Biochemist: The target is a Bacteroidota protein with a putative beta-lactamase-inhibitor-like, PepSY-like domain. Its site combines acidic residues on strands and loops with phenylalanines and a short basic stretch.

The target sequence is: MKKLATMLFLFVGMTINAQESVVTQNELPQEAQSFIKKHFSQYTLDYIILDKEYFSSDDYTVRFSEGLKIEFNEKGEWTEIDGNYTEIPTEFISKNITSYVKAKFANTRIVKIEKGFFGTQEVKLSNGLELEFDSKGNFKRVDD

The starting antibody Fv, numbered sequentially along each chain, is: VH: EVQLVESGGGLVQPGKSLKLSCEASGFTFSSFHMHWVRQAPGRGLESVAYIKKDGSAIKYADAVKGRFTVSRDNAKNLLFLQMNILKSEDTAMYYCARGKIPIDYWGQGTMVTVSS VL: DIQMTQSPSSLPASLGDRVTINCQASQDINDVLNWYQQKPGKAPKLLIYYADNLYDGVPSRFSGSGSGRDSSFTISSLESEDIGSYYCQQDYKRLGTFGPGTKLEIK

Backbone model:
């Protein structure tokens, strides 16, 4: 390791109030590892950030070389999947949601999904629209 | 634990400006859309402004468009309302409020009085 | 903007009464409607979201229903701490708009 990189690491560590660290895939919760293997095996893992004690429970941010991002809570449940305007896999998304999008927005693709409070789910489409669904996958509104 | 603390209210003459601030704590501020809602004395609630959690979308009530500007600083957990060209009808308690789906927590409010 | 109306504007009632407040939107808002309670001198508090979902910690005597343009809010048995003003709010389109309020008073 070069001395400059060590100096920058220490300096950055002294100026940051939040605690973030780079972790390996084996350090992810088992549920997150299984989820990635099952649904994202075609993607190339780039790096993983563990963000400890940031106002709530710890979380993991998994970044892939293709530009995709997955966030997991400390139990290994996904909370956000962002395809960076590219279609994401949808087999883990409620069929109520995927059927609604196919029926009402046929020429679009799902490029992002995020879990909200009360179990709501927010879906971003390739045309830029954001849709809101309740915990059961029932459509609520187009979020502008 | 959740707190929203408004400040910057006061007595001001018509045509003048005032900037309100709201400091958030006890939750992840950047995960919530933020709202300004006002209530004139003895009157009902009126939405004033909305700003998306990442700041990418903003909406205003017609009565304040072109005069008020909402902004947020997610690094500092601050929400702002710049109020220009104030009118007597802007007299109200101004509440800072957070929402993901509904507004689920409100600050105590800061009183703005516009009097000639 | 979506306009909201509320009836009645003022509601005197006795302890133990069943109380109903109605809310109407100027257009279809699905069931994306919230109910807030504001006690005198205090900030509003969320009671119900998505027309019929009770917010955490809200007593079960409160309930809501409705979809489309018409919604209602009910207190099954009025208690003394229920005094205050009640507001519906459409949350279907930004900027969410409130009804004019209903002032609930105990006789």
């Amino acid at each position: 390791m070069k001395k400059l990189a060590t100096m920058l690491f220490l300096f950055v560590g002294m100026t940051i109030n939040a605690q973030e660290s780079v972790v390996t895939q084996n350090e992810l919760p088992q549920e997150a590892q299984s989820f990635i293997k099952k649904h994202f095996s075609q993607y190339t893992l780039d790096y993983i950030i563990l963000d400890k004690e940031y106002f709530s429970s710890d979380d993991y941010t998994v970044r892939f070389s293709e530009g995709l991002k997955i966030e997991f809570n400390e139990k290994g449940e996904w909370t956000e999947i962002d395809g960076n305007y590219t279609e994401i896999p949808t087999e883990f998304i409620s069929k109520n949601i995927t059927s609604y999008v196919k029926a009402k927005f046929a020429n679009t693709r799902i490029v992002k999904i995020e879990k909200g409070f009360f179990g709501t789910q927010e879906v971003k489409l390739s045309n830029g629209l954001e849709l809101e669904f309740d915990s059961k996958g029932n459509f609520k509104r187009v979020d502008d | 634990e959740v707190q929203l603390v408004e400040s910057g209210g006061g007595l001001v003459q018509p045509g003048k400006s005032l900037k309100l601030s709201c400091e958030a704590s006890g939750f992840t501020f950047s995960s919530f859309h933020m709202h300004w809602v006002r209530q004139a004395p003895g009157r009902g609630l009126e939405s004033v402004a909305y700003i998306k959690k990442d700041g990418s979308a903003i909406k205003y009530a017609d009565a304040v468009k072109g005069r008020f500007t909402v902004s947020r600083d997610n690094a500092k957990n601050l929400l702002f309302l710049q109020m220009n060209i104030l009118k007597s009808e802007d007299t109200a308690m101004y509440y800072c409020a957070r929402g993901k789906i509904p507004i689920d927590y409100w600050g105590q409010g800061t009183m703005v009085t516009v009097s000639s | 903007d979506i306009q909201m109306t509320q009836s009645p504007s003022s509601l005197p009632a006795s302890l133990g009464d069943r109380v109903t407040i109605n809310c109407q939107a100027s257009q279809d808002i699905n069931d994306v409607l919230n109910w807030y309670q504001q006690k005198p001198g205090k900030a509003p508090k969320l009671l119900i979201y998505y027309a019929d979902n009770l917010y955490d910690g809200v007593p079960s005597r409160f309930s809501g229903s409705g979809s489309g343009r018409d919604s209602s809010f009910t207190i099954s048995s009025l208690e003394s701490e229920d005094i205050g003003s009640y507001y519906c709010q459409q949350d279907y389109k930004r900027l969410g708009t409130f009804g004019p309020g209903t002032k609930l008073e105990i006789k």

Structural biologist: The structures are predicted, and every outcome is computed from them rather than measured.

Biochemist: What happens with heavy Lys53Gln in CDR-H2 and light Arg94Tyr in CDR-L3?

Structural biologist: The modelled interaction gets weaker. Heavy Lys53 loses its salt bridge to target Glu114, and light Arg94 its bridge to target Asp143. The tyrosine rests against target Arg141, which stops pairing with light Asp91. Lost charge pairs probably outweigh the new packing, and the start remains the working design.

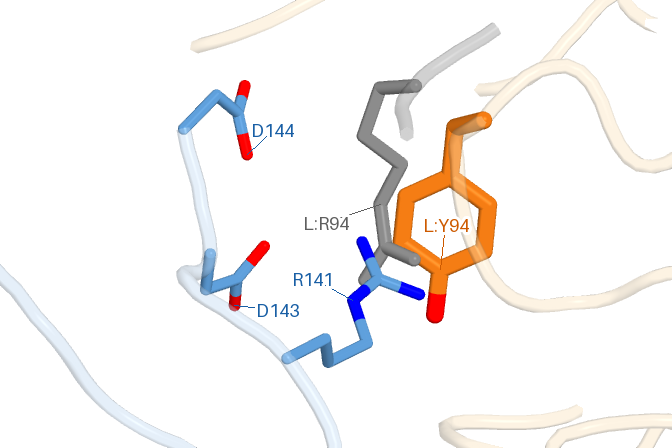
Light Arg94Tyr, old side chain gray and new orange, with target Arg141, Asp143 and Asp144 in blue. Dashes in these pictures mark polar contacts in a single prediction; a bond that most other predictions lack is treated as absent in the text.

Biochemist: And light Tyr55Arg, in CDR-L2, with light Arg94Lys?

Structural biologist: Predicted affinity is about the same. Light residue 55 leaves target Phe118, and the lysine drops the bridge to target Asp143. New contacts may compensate: light Asp31 meets target Lys140, and light Tyr92 makes a backbone hydrogen bond to target Arg141. Neither change is kept.

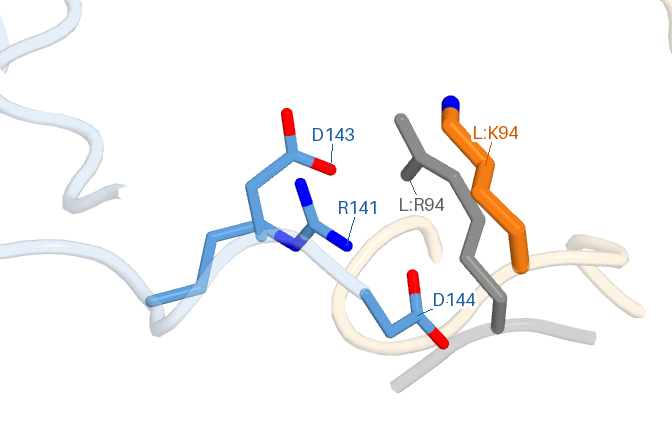
Light Arg94Lys with target Arg141, Asp143 and Asp144.

Biochemist: What about heavy Phe32Ser in CDR-H1 with light Arg94Tyr?

Structural biologist: This mutant is computed to be neutral and is set aside. The small serine loses target Phe117, but the tyrosine hydrogen-bonds to target Arg141 and Asp143, and heavy Lys100 gains salt bridges to target Glu122 and Asp143. Gains and losses seem to cancel.

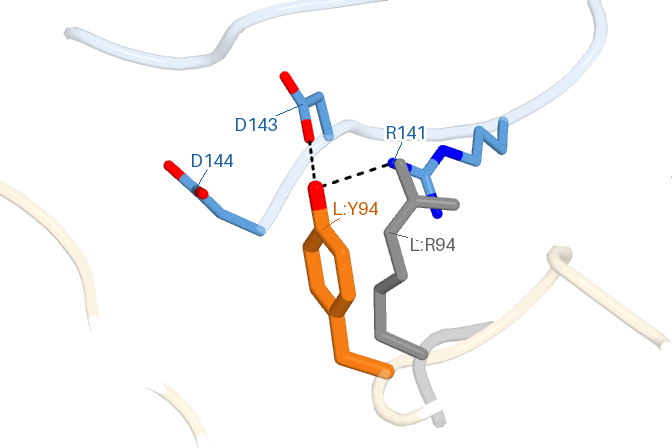
Light Arg94Tyr with target Arg141, Asp143 and Asp144.

Biochemist: Heavy Asp104Gln in CDR-H3 with light Tyr92Lys in CDR-L3?

Structural biologist: The modelled interface deteriorates sharply. Originally the aspartate grazes target Phe117 and the tyrosine lies against target Arg141. Lysine might repel that arginine, but the mutant cannot be placed reliably, so its contacts are unknown.

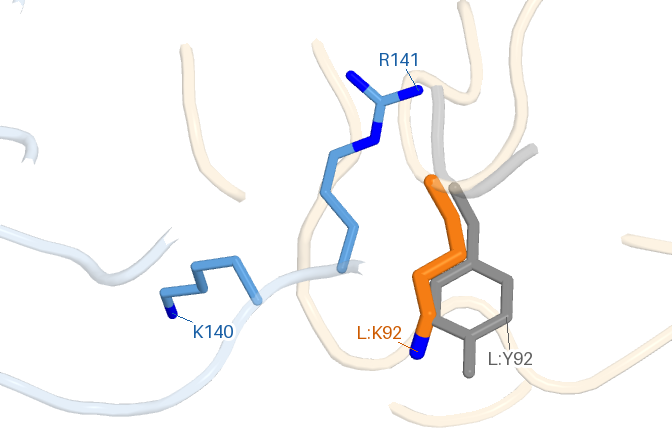
Light Tyr92Lys with target Lys140 and Arg141.

Biochemist: How does the framework change light Tyr49His fare with light Arg94Lys?

Structural biologist: The pair is expected to reduce affinity. Histidine still touches target Phe118, while the lysine loses target Asp143 and stays near the like charge of target Arg141. Since that lysine is tolerated in an earlier mutant, the smaller ring is suspect, though its effect is not isolated.

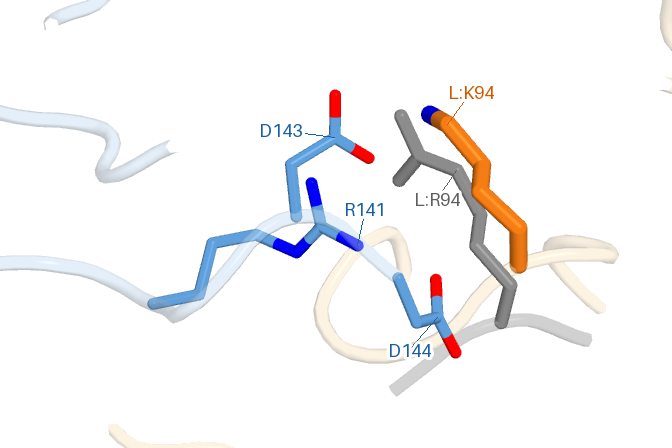
Light Arg94Lys with target Arg141, Asp143 and Asp144.

Biochemist: And heavy Thr28Ser in CDR-H1 with light Asp31Ser in CDR-L1?

Structural biologist: The modelled interaction is essentially unchanged. Before and after, heavy residue 28 has no lasting contact and light residue 31 only brushes target Lys140, so little seems at stake. The working design is still the start.

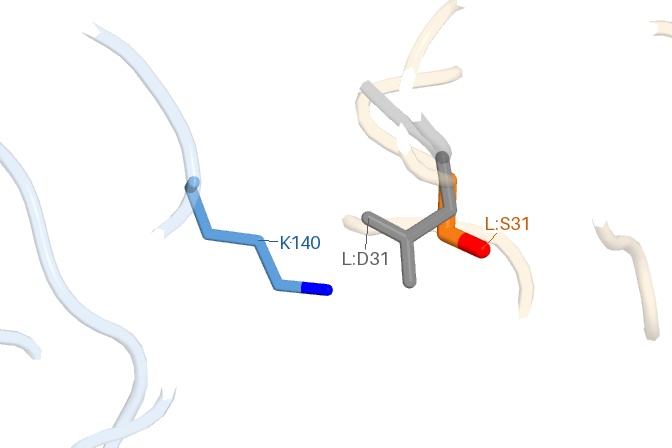
Light Asp31Ser with target Lys140.

Biochemist: What of heavy Ile101Trp in CDR-H3 with light Tyr92Lys?

Structural biologist: That is computed to be unfavorable. Isoleucine sits against target Thr120 and Glu132, whereas tryptophan hydrogen-bonds to Glu132 and reaches target Arg141. However, the lysine gives up tyrosine's packing on Arg141, and light Asn30 loses its hydrogen bonds to the backbone of target Phe139 and Lys140. Loosening that stretch plausibly costs more than tryptophan adds.

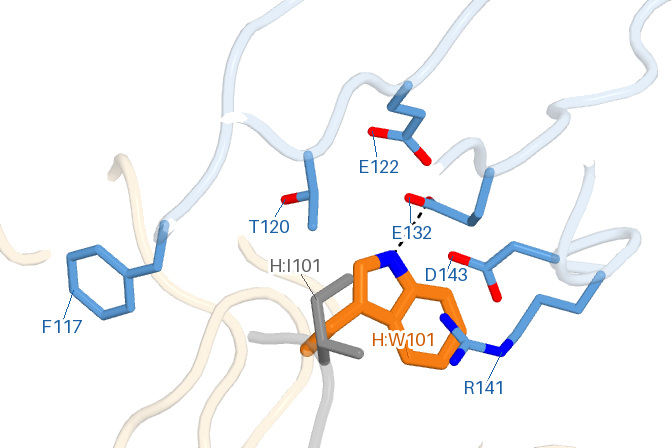
Heavy Ile101Trp with target Thr120, Glu132 and Arg141.

Biochemist: Heavy Ala57Val in CDR-H2 with light Arg94Gln?

Structural biologist: The modelled interaction weakens. Alanine and valine both merely skim target Asp144. Neutral glutamine removes a like charge near target Arg141 but also the salt bridge to target Asp143, which may explain the decline.

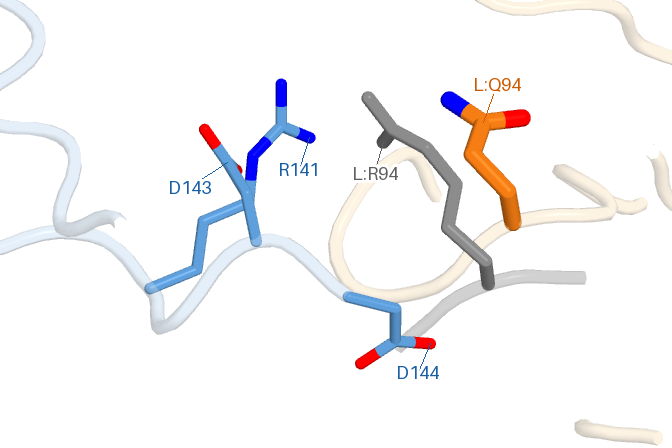
Light Arg94Gln with target Arg141, Asp143 and Asp144.

Biochemist: What do heavy Ile101Pro and light Asp91Thr, in the two CDR3 loops, do?

Structural biologist: They are expected to enhance affinity, and this becomes the working design. Proline keeps isoleucine's contact with target Glu132. Threonine retains the backbone hydrogen bond to target Arg141, without the salt bridge. Light Tyr92 and Arg94 gain backbone hydrogen bonds to target Arg141 and Asp144 respectively, and light Asp31 settles against target Lys140. The loops may seat better, though neither change can be credited alone.

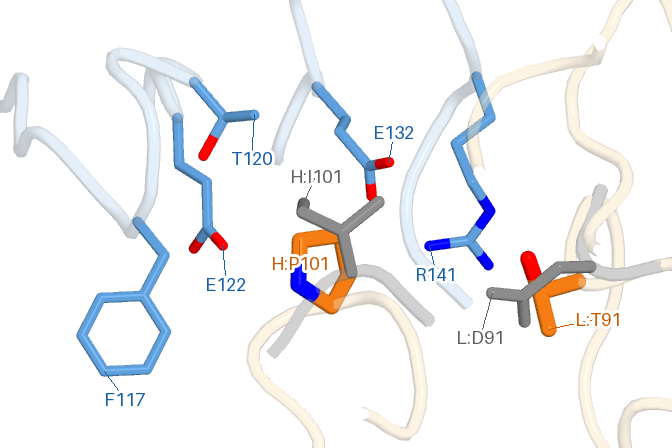
Heavy Ile101Pro and light Asp91Thr with target Thr120, Glu132 and Arg141.

Biochemist: On that background, heavy Thr28Ser with light Tyr92Lys?

Structural biologist: The modelled interaction gets much weaker, with no dependable binding arrangement. Heavy Thr28 has no stable contact to lose, whereas light Tyr92 both packs and makes a backbone hydrogen bond with target Arg141. Every mutant carrying this lysine fares worse, suggesting that the basic stretch prefers a ring here to another positive charge.

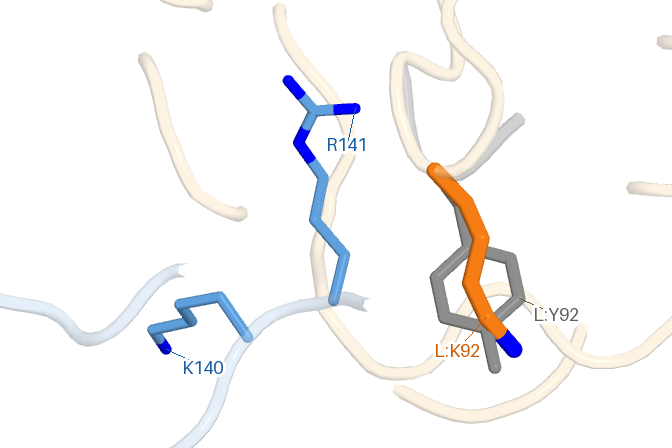
Light Tyr92Lys with target Lys140 and Arg141.

Biochemist: And heavy Phe32Met with heavy Lys100Thr, in CDR-H1 and CDR-H3?

Structural biologist: The modelled interface improves, and both changes are carried forward. Methionine preserves the hydrophobic contact with target Phe117. Threonine, like the lysine before it, makes only glancing contacts around that residue. The contacts do not really explain the gain.

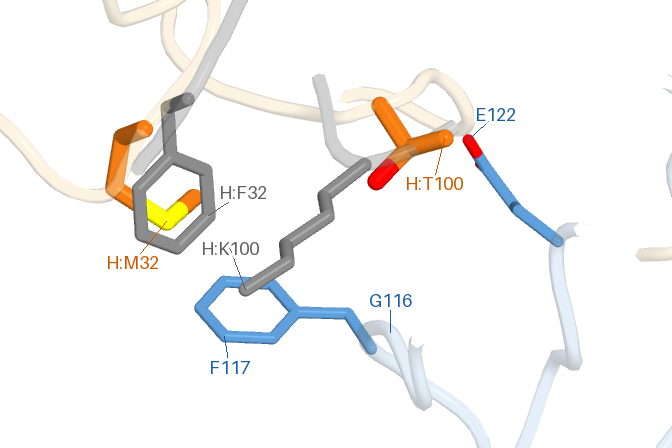
Heavy Lys100Thr and Phe32Met with target Gly116, Phe117 and Glu122.

Biochemist: What about light Tyr49Gln with light Lys93Gln in CDR-L3?

Structural biologist: They are expected to reduce affinity greatly. In the working design, the tyrosine leans on target Phe118, while the lysine hardly reaches target Arg141 and Asp144. Losing aromatic packing is a plausible cause, but no trustworthy complex emerges to show it.

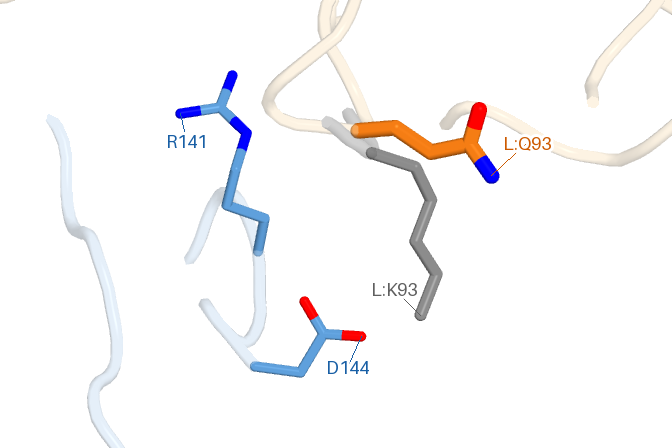
Light Lys93Gln with target Arg141 and Asp144.

Biochemist: Heavy Ser31Lys in CDR-H1 with heavy Pro102Ala in CDR-H3?

Structural biologist: The combination is computed to be favorable and joins the working design. Serine has no regular partner, but the long, positive lysine forms salt bridges with target Asp59 and Glu71. Alanine keeps proline's contact with target Phe118, and heavy Pro101 now packs against target Phe118 and Thr120. Both charge pairing and closer loop packing may contribute.

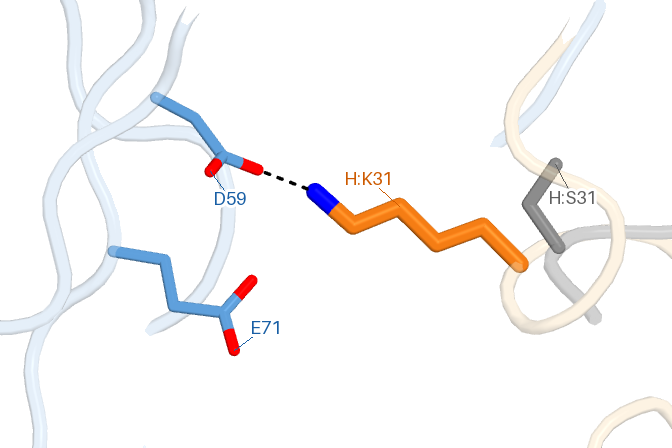
Heavy Ser31Lys with target Asp59 and Glu71.

Biochemist: And heavy Lys52Arg in CDR-H2 with light Val32Gln in CDR-L1?

Structural biologist: The modelled interface deteriorates severely, so neither is kept. Beforehand, the lysine pairs with target Glu130 and the valine nestles against target Lys140. The larger replacements may fit poorly, but the mutant's placement is too uncertain to tell.

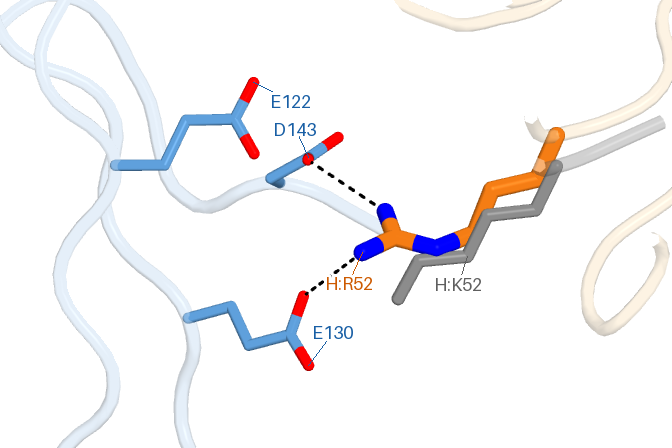
Heavy Lys52Arg with target Glu122, Glu130 and Asp143.

Biochemist: Which design comes out best overall?

Structural biologist: The one with heavy Ser31Lys, Phe32Met, Lys100Thr, Ile101Pro and Pro102Ala, plus light Asp91Thr. Its interface is confidently modelled, and its predicted interaction is far stronger than the start's.

Its sequence is: VH: EVQLVESGGGLVQPGKSLKLSCEASGFTFSKMHMHWVRQAPGRGLESVAYIKKDGSAIKYADAVKGRFTVSRDNAKNLLFLQMNILKSEDTAMYYCARGTPAIDYWGQGTMVTVSS VL: DIQMTQSPSSLPASLGDRVTINCQASQDINDVLNWYQQKPGKAPKLLIYYADNLYDGVPSRFSGSGSGRDSSFTISSLESEDIGSYYCQQTYKRLGTFGPGTKLEIK

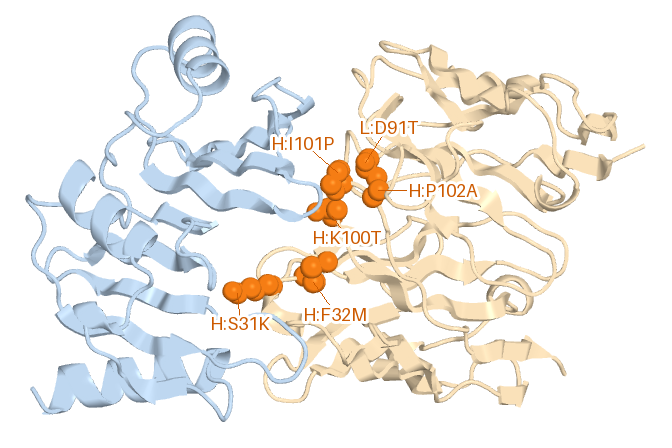
The final complex, target pale blue and binder pale orange, with side chains that differ from the start as orange spheres.

Biochemist: So what does this target want from a binder?

Structural biologist: The predictions favor positive side chains facing its acids: heavy Lys31 at target Asp59 and Glu71, heavy Lys52 at target Glu130, heavy Lys53 at target Glu114, and light Arg94 at target Asp143, although that last pairing is sometimes dispensable.

They also favor hydrophobic cover, with heavy Met32 on target Phe117, and compact heavy Pro101 and Ala102 joining light Tyr49 and Tyr55 around target Phe118. Light Tyr50 hydrogen-bonds to target Glu132. Target Lys140 and Arg141 take backbone hydrogen bonds from light Asn30 and Thr91, a salt bridge from light Asp31, and packing from light Val32 and Tyr92.

Since the changes come in pairs, individual blame is tentative. Still, the predictions argue against lysine at light 92, replacing light Tyr49, neutralizing heavy Lys53, and enlarging heavy Lys52 and light Val32 together.